The target is the UPF0342 protein Bsph_0375, from Bacilli.

Target sequence: MVNIYNDINALEATFRKTPEFEALQAAVEVVKSDEEALNVFKNFRKIQIELQKKQLAGEELLEDELVYAQKASQLVQQNEKISAMLEAEMKLSKVIEEVNRILIKPIQGLYEDIQ

Starting antibody Fv, numbered sequentially along each chain: VH: EVQLVESGGGLVQPGGSLRLSCAASGFVFFFYSMNWVRQAPGKGLEWVGEIGSPLRGGTTHYAESVKGRFTISRDDSKNSLYLQMNSLKTEDTAVYYCARGKQSEGLWGKPKDKNFPWGQGTTVTVSS VL: DIVMTQTPLSLSVTPGQPASISCKSSQSLFDYYVKFRLNWVLQKPGQSPQRLIYEVSNRDSGVPDRFSGSGSGTDFTLKISRVEAEDVGVYYCMQDLEGLTFGQGTKLEIK

Predicted structure:
């Protein structure tokens, strides 16, 4: 009996030990322990989610919404702890993309002859 | 209303430099990757390069034909994208467009792609 | 680098007749989110390029339903069910999986 989930659980355990995951974990704790940084990031995420909803609904953004989002974005960009966390996220996302590419490659191979 | 307006084109001699700008409005510039695309007279579209959102580290990628000579940068406080072009060659003669890329949401968000706005272009002529 | 190859490079079509443009990519355009990152772009004479179709088959706002896209993996097709005079221009397929790369373009003309 083939059981892919044993290998998936092993992969998860290894993933949690990668330098990329550990770096993100550490960066998140740094942001969470700084009340100012945490509040800046929370407000930014709230804005990001709200504006994403308007975009999906096909709504245009109001001028005051754009100004507010720009200000929130500047605060995120100026905060060294938040910036370090975003950088760690980006590095970890590349690991996830590589795993996905490897898993998808054999599926793509099945369809190469069906063109 | 989403708008992208390129500027800074002109006539320049081979070996010269030029800096192009793209002013963005009507969307949250910080969330998006941005691209430069060019079109030589009578030719098709050619990608020049991209710069990611600061949410993805703001990393740049370039077409091989311009690597080492062109630099893409962004100023999110001014909603502006820039293309610094150095060591210009006659084959760099083209209309240069800026184009909005995908919205970045970090690790958990799907890229969103309902619009793909382009600017009107700015013309660069590299000639003796 | 992902290479995009279009065929044909030129089409001359009688108004009201269908047209079909093929696009092949040098590698799969499959995205992590189970999507194919294939777009179709039209550049009308004297105008900036504009996107018609994204994610293979989704029409952008304002694009007539006579335009349809299909395909998967590395093979994609744009169809125009009834060509009109306003459809004249150069059509490009474009991938946005890794950077942006374009096909050579297909010039559509009216006979």
């Amino acid at each position: 009996m083939v059981n892919i989930y044993n290998d998936i659980n092993a992969l998860e355990a290894t993933f949690r030990k990668t330098p990329e995951f550990e770096a993100l974990q550490a960066a998140v704790e740094v942001v969470k322990s700084d009340e100012e940084a945490l509040n800046v990031f929370k407000n930014f995420r709230k804005i990001q989610i709200e504006l994403q909803k308007k975009q999906l609904a096909g709504e245009e953004l109001l001028e005051d919404e754009l100004v507010y989002a720009q200000k929130a974005s500047q605060l995120v960009q100026q905060n060294e702890k938040i910036s370090a966390m975003l950088e760690a996220e980006m590095k970890l996302s590349k690991v996830i993309e590589e795993v996905n590419r490897i898993l998808i490659k054999p599926i793509q191979g099945l369809y190469e002859d069906i063109q | 209303e989403v708008q992208l307006v390129e500027s800074g084109g002109g006539l320049v001699q081979p070996g010269g430099s030029l800096r192009l700008s793209c002013a963005a409005s009507g969307f949250v510039f910080f969330f998006y990757s941005m691209n430069w695309v060019r079109q030589a007279p009578g030719k098709g579209l050619e990608w020049v390069g991209e710069i990611g959102s600061p949410l993805r580290g703001g990393t740049t990628h370039y077409a091989e034909s311009v690597k080492g000579r062109f630099t893409i940068s962004r100023d999110d406080s001014k909603n502006s994208l820039y293309l610094q072009m150095n060591s210009l060659k006659t084959e760099d003669t083209a209309v240069y467009y800026c184009a909005r890329g995908k919205q970045s949401e970090g690790l958990w968000g799907k890229p969103k792609d309902k619009n793909f706005p382009w600017g009107q272009g700015t013309t660069v002529t590299v000639s003796s | 680098d992902i290479v995009m190859t279009q065929t044909p490079l030129s089409l001359s079509v009688t108004p009201g007749q269908p047209a079909s443009i093929s696009c092949k990519s040098s590698q799969s355009l499959f995205d992590y989110y189970v999507k194919f990152r294939l777009n179709w772009v039209l550049q009308k004479p004297g105008q900036s390029p504009q996107r018609l179709i994204y994610e293979v088959s989704n029409r952008d706002s304002g694009v007539p339903d006579r335009f349809s896209g299909s395909g998967s993996g590395t093979d994609f097709t744009l169809k125009i069910s009834r060509v009109e005079a306003e459809d004249v221009g150069v059509y490009y397929c474009m991938q946005d999986l890794e950077g942006l790369t374009f096909g050579q373009g297909t010039k559509l003309e009216i006979k």

All structures and binding changes here are computed by a structure prediction model rather than measured.

## Design 1: heavy-chain Phe30 and Phe31

Introducing threonine in place of heavy-chain Phe30 and valine in place of heavy-chain Phe31 lowers predicted affinity. In CDR-H1, the first ring lies against target Phe44, Ser73 and Gln77, the second against target Phe44 and Gln48. Threonine only grazes Ser73 and Gln77, valine retains just Phe44, and the antibody shifts. These short side chains probably cannot cover the same surface, and the starting design remains the current lead.

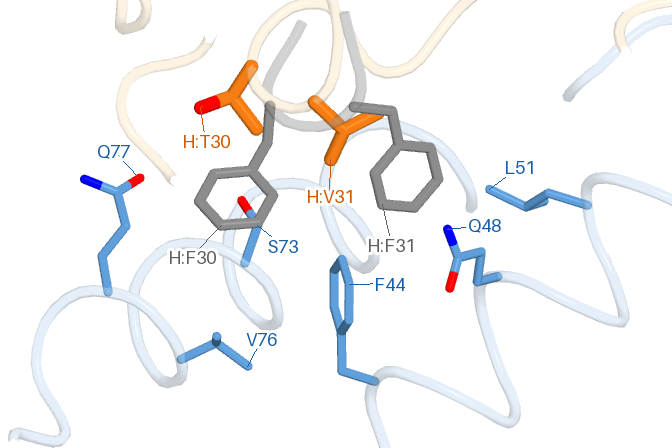
Threonine and valine in place of heavy-chain Phe30 and Phe31, with old side chains gray, new ones orange, and target residues including Phe44, Gln48 and Ser73 blue. The close-ups each come from a single predicted structure, whose polar contacts are dashed; the text follows the consensus of the predictions, so the two can differ.

## Design 2: heavy-chain Gly26 and Tyr32

With lysine in place of heavy-chain Gly26 and leucine in place of heavy-chain Tyr32, one would expect far weaker binding. Gly26 originally brushes target Leu66, while Tyr32 hydrogen-bonds to target Gln55, which a leucine side chain cannot do. The model cannot place this variant reliably, so the cause remains uncertain.

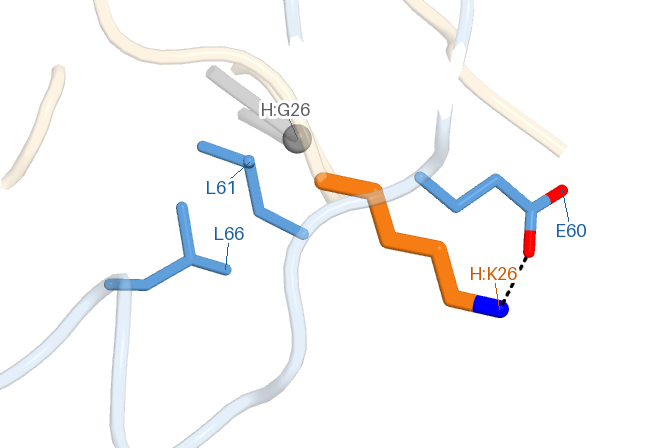
Lysine in place of heavy-chain Gly26, with target Glu60, Leu61 and Leu66.

## Design 3: heavy-chain Phe31 and Lys112

For valine in place of heavy-chain Phe31 and glutamine in place of heavy-chain Lys112, the model expects binding to fall sharply. No dependable complex emerges. Since Lys112 scarcely reaches target Leu56, losing the ring against target Phe44 and Gln48 is the likelier cause, though neither mutation is isolated.

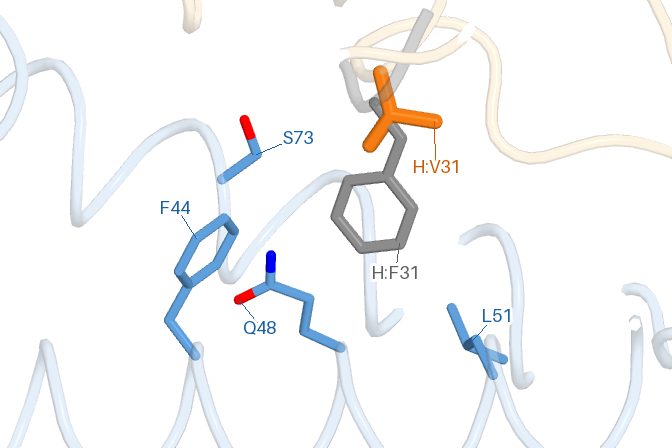
Valine in place of heavy-chain Phe31, with target Phe44, Gln48 and Leu51.

## Design 4: heavy-chain Arg56 and Gln103

The mutant with glutamate in place of heavy-chain Arg56 and phenylalanine in place of heavy-chain Gln103 is predicted to be affinity-enhancing. In CDR-H3, glutamine only skims target Gln52 and Gln55, whereas phenylalanine packs against both and target Leu51, plausibly burying more nonpolar surface. In CDR-H2, position 56 gives up a salt bridge to target Glu97 and just brushes target Met90. Both mutations enter the current lead.

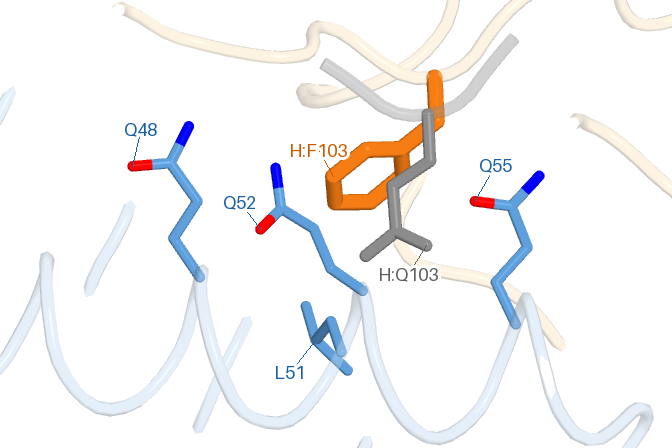
Phenylalanine in place of heavy-chain Gln103, with target Leu51, Gln52 and Gln55.

## Design 5: heavy-chain Glu105 and Lys112

Introducing leucine in place of heavy-chain Glu105 and valine in place of heavy-chain Lys112 raises predicted affinity. Glu105 makes a backbone hydrogen bond with target Gln52 but sits near the similarly charged target Glu97. Leucine rests against target Gln48 and Gln52, presumably adding packing while relieving repulsion. Valine, like the lysine, makes only marginal contact. The pair is carried forward.

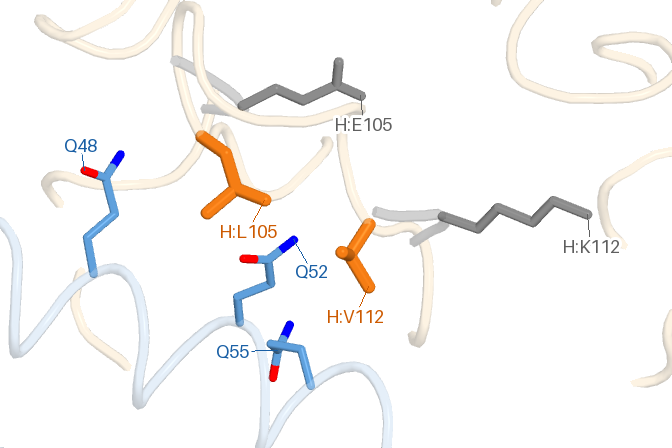
Leucine and valine in place of heavy-chain Glu105 and Lys112, with target Gln48, Gln52 and Gln55.

## Design 6: Tyr32 of both chains

With lysine in place of heavy-chain Tyr32 and arginine in place of light-chain Tyr32, one would expect much weaker binding than the current lead's. Lysine loses the hydrogen bond to target Gln55 and finds no lasting partner. Arginine exchanges packing against target Ile104 for a salt bridge to target Glu97. The antibody shifts, drawing heavy-chain Phe30 off target Phe44, and the new charge pair apparently cannot compensate.

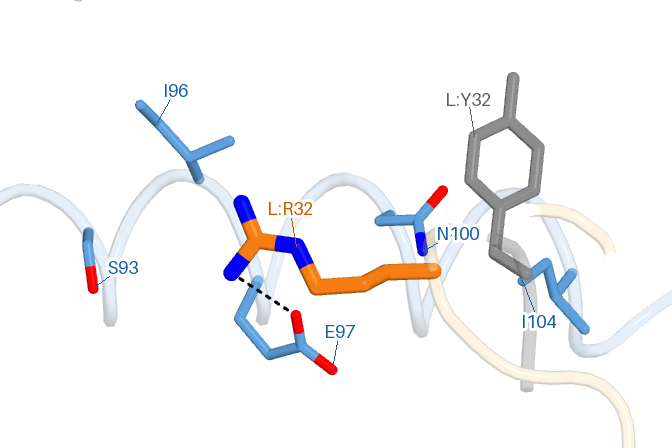
Arginine in place of light-chain Tyr32, with target Glu97, Asn100 and Ile104.

## Design 7: heavy-chain Glu56

For proline in place of heavy-chain Glu56, the model expects binding to fall. Glutamate hardly touches target Met90, while proline settles against target Glu87, so local contacts do not explain the decline. Proline may constrain CDR-H2 unfavorably, and a hydrogen bond from heavy-chain Asp76 to target Gln77 also disappears.

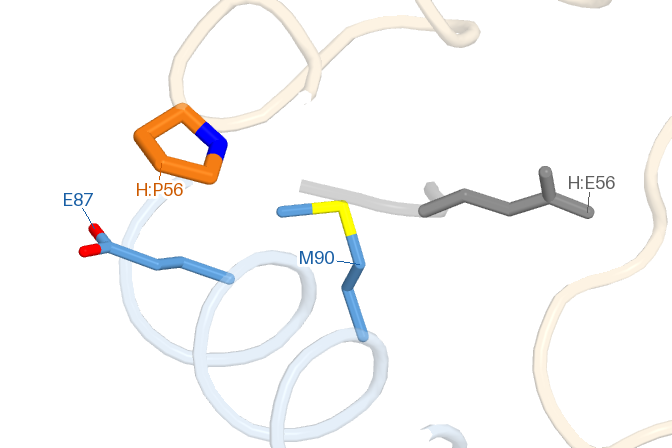
Proline in place of heavy-chain Glu56, with the old binder overlaid on the new pose beside target Glu87 and Met90.

## Design 8: light-chain Tyr33

Aspartate in place of light-chain Tyr33 is predicted to enhance affinity. This CDR-L1 tyrosine only grazes target Asn100, and aspartate has no stable contact, suggesting an indirect benefit. Elsewhere, light-chain Ser28 gains a hydrogen bond to target Gln108, and heavy-chain Lys114 packs against target Gln55. This design becomes the current lead.

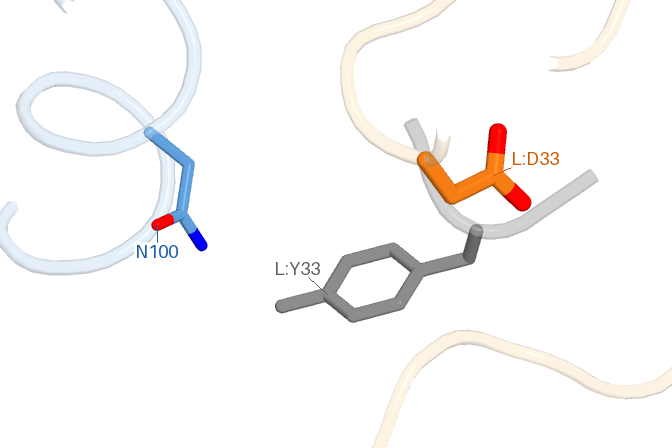
Aspartate in place of light-chain Tyr33, with target Asn100.

## Design 9: light-chain Phe30

Introducing leucine in place of light-chain Phe30 keeps predicted affinity about level. The ring covers target Ile104 and Gln108, while leucine keeps only Gln108 and adds a backbone hydrogen bond to it. Light-chain Ser28 loses its own bond there. Gains and losses seem to balance, and the current lead stands.

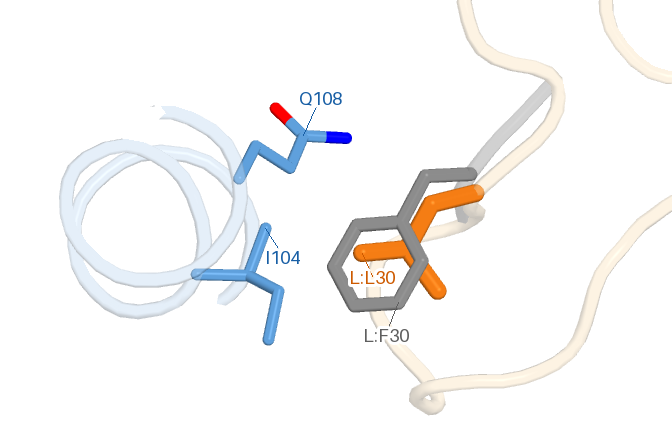
Leucine in place of light-chain Phe30, with target Ile104 and Gln108.

## Design 10: light-chain Tyr32

One would expect a variant with serine in place of light-chain Tyr32 to bind about as tightly as the current lead. Packing across target Glu97, Asn100 and Ile104 gives way to a backbone hydrogen bond with Asn100, while heavy-chain Lys110 gains a salt bridge to target Glu97. These polar contacts may offset the missing ring. The serine is not retained.

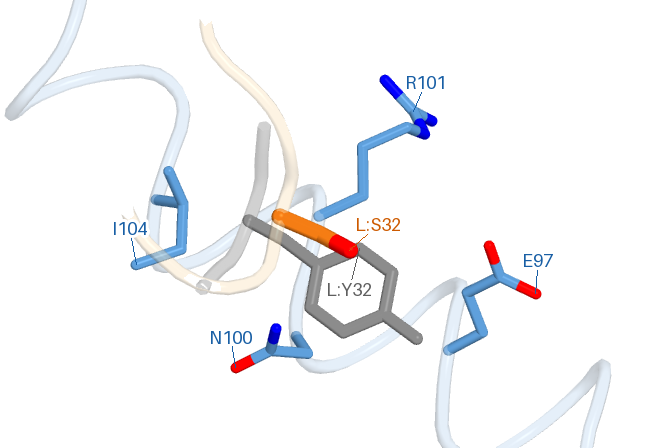
Serine in place of light-chain Tyr32, with target Glu97, Asn100 and Ile104.

## Design 11: heavy-chain Pro54 and Lys114

For serine in place of heavy-chain Pro54 and valine in place of heavy-chain Lys114, the model expects binding to hold. Serine, like proline, merely skirts target Gln77. Valine preserves the lysine's packing against target Gln55, suggesting that this contact needs no charge. Neither mutation is kept.

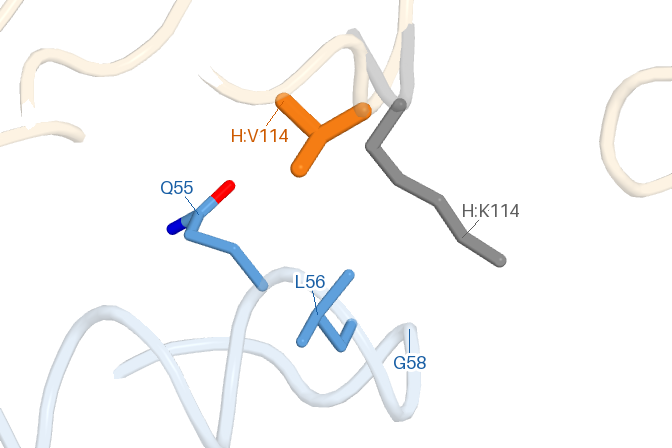
Valine in place of heavy-chain Lys114, with target Gln55, Leu56 and Gly58.

## Design 12: heavy-chain Phe30 and light-chain Tyr32

The mutant with serine in place of heavy-chain Phe30 and glutamine in place of light-chain Tyr32 is predicted to be strongly affinity-reducing. Serine hydrogen-bonds to target Ser73 but abandons target Phe44 and Gln77. Glutamine bonds to and rests on target Asn100, releasing target Glu97 and Ile104. Because the light-chain ring is dispensable in design 10, suspicion falls on the heavy-chain mutation.

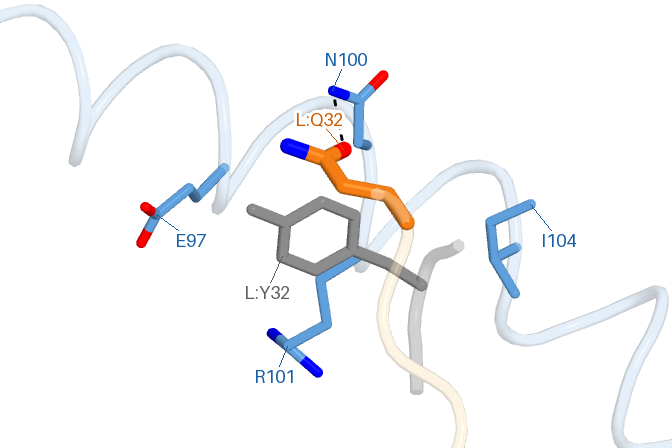
Glutamine in place of light-chain Tyr32, with target Glu97, Asn100 and Ile104.

## Design 13: heavy-chain Glu56 and light-chain Phe30

Introducing arginine in place of heavy-chain Glu56 and leucine in place of light-chain Phe30 lowers predicted affinity. Arginine recovers its salt bridge to target Glu97 and hydrogen-bonds to target Ser93, while leucine maintains packing against target Ile104 and Gln108. The leucine alone is neutral, which implicates arginine. Its new bonds may come at the expense of contacts lost elsewhere, including those of heavy-chain Asp76 and Lys114.

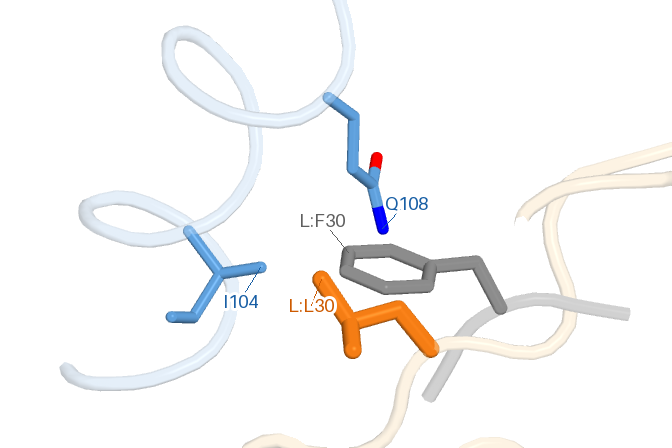
Leucine in place of light-chain Phe30, beside target Ile104 and Gln108.

## Design 14: heavy-chain Phe103 and Val112

With leucine in place of heavy-chain Phe103 and isoleucine in place of heavy-chain Val112, one would expect roughly unchanged binding. Leucine keeps the ring's contacts with target Leu51 and Gln55. Isoleucine packs against target Gln52, Gln55 and Leu56, a surface that valine hardly reaches, and may make up for the smaller residue at 103. The current lead stays.

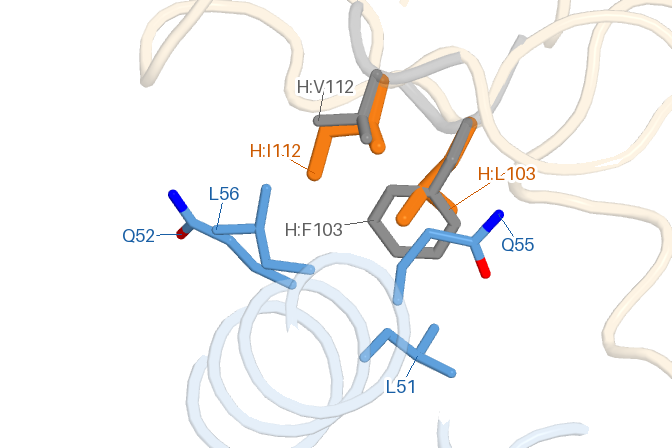
Leucine and isoleucine in place of heavy-chain Phe103 and Val112, with target Leu51, Gln52, Gln55 and Leu56.

## Design 15: heavy-chain Phe30

For glutamine in place of heavy-chain Phe30, the model expects binding to fall steeply. Glutamine lies against target Gln70 and Ser73, leaving target Phe44 and Gln77. This single mutation agrees with the threonine and serine designs: each polar replacement loses target Phe44, suggesting that the aromatic pairing anchors the interface.

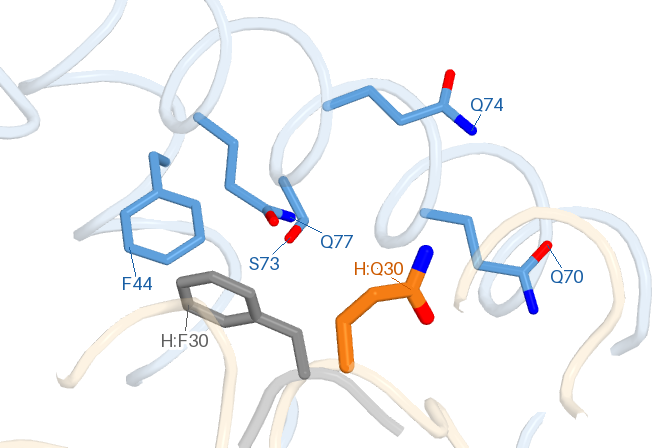
Glutamine in place of heavy-chain Phe30, with target Phe44, Gln70, Ser73 and Gln77.

## Design 16: heavy-chain Lys110 and light-chain Phe30

Proline in place of heavy-chain Lys110, with leucine in place of light-chain Phe30, is predicted to be affinity-enhancing. Leucine again trades target Ile104 for a backbone hydrogen bond to target Gln108. That exchange is neutral by itself, pointing to proline or the combination. Neither residue at 110 contacts the target steadily, but proline may shape CDR-H3 favorably, as heavy-chain Val112 now packs against target Leu56 and heavy-chain Lys114 makes a backbone hydrogen bond with target Gln55. Both mutations join the current lead.

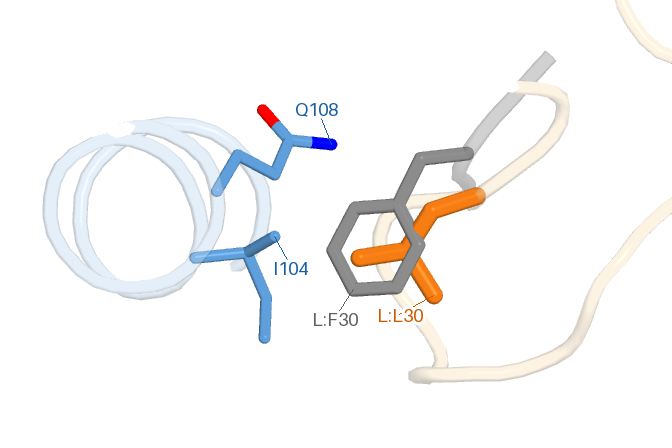
Leucine in place of light-chain Phe30, shown with target Ile104 and Gln108.

## Design 17: heavy-chain Glu56 and Phe103

Introducing arginine in place of heavy-chain Glu56 and leucine in place of heavy-chain Phe103 greatly lowers predicted affinity. Where glutamate brushes target Met90 and Lys94, arginine again bonds to target Ser93 and Glu97. Leucine holds target Leu51 and Gln55 but loses Gln52. These contacts do not explain so large a drop, though arginine's apparent cost may combine with reduced packing, this time without isoleucine at heavy-chain 112.

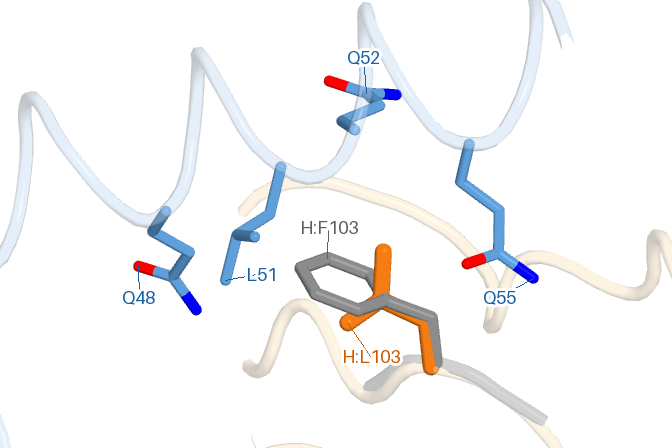
Leucine in place of heavy-chain Phe103, with target Leu51, Gln52 and Gln55.

## What the predictions favor

Design 16 is the best overall, with a confidently modelled interface and far stronger predicted binding than the start. It carries heavy-chain Glu56, Phe103, Leu105, Pro110 and Val112, and light-chain Leu30 and Asp33.

Final sequence: VH: EVQLVESGGGLVQPGGSLRLSCAASGFVFFFYSMNWVRQAPGKGLEWVGEIGSPLEGGTTHYAESVKGRFTISRDDSKNSLYLQMNSLKTEDTAVYYCARGKFSLGLWGPPVDKNFPWGQGTTVTVSS VL: DIVMTQTPLSLSVTPGQPASISCKSSQSLLDYDVKFRLNWVLQKPGQSPQRLIYEVSNRDSGVPDRFSGSGSGTDFTLKISRVEAEDVGVYYCMQDLEGLTFGQGTKLEIK

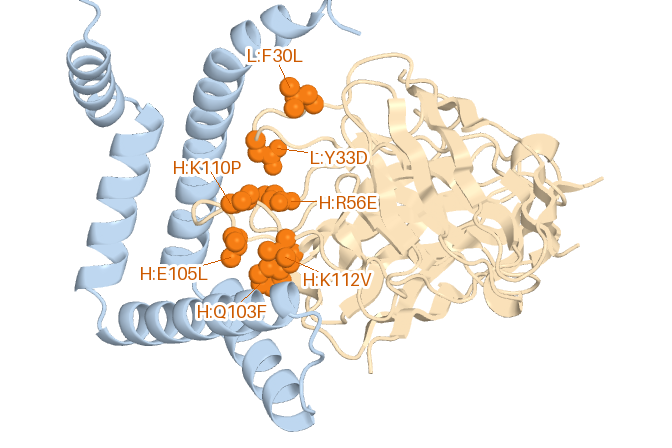
The final complex, with the target pale blue, the binder pale orange and side chains that differ from the start as orange spheres.

The predictions favor aromatic and nonpolar packing along the target's helices. The clearest requirement is phenylalanine at heavy-chain 30, against target Phe44. Heavy-chain Phe31 beside it and heavy-chain Tyr32, bonded to target Gln55, also seem worth preserving, although that evidence comes from paired mutations. Hydrophobic residues at heavy-chain 103, 105 and 112 suit the target stretch from Gln48 to Leu56. Heavy-chain Leu107 and Trp108 add contacts around target Glu89 but remain untested.

Light-chain 30 and 32 are more tolerant, accepting leucine and serine respectively, while heavy-chain Pro110 and light-chain Asp33 appear to help indirectly. The predictions argue against small or polar replacements for the CDR-H1 aromatics, against proline or arginine at heavy-chain 56, and against sacrificing packing for a salt bridge to target Glu97.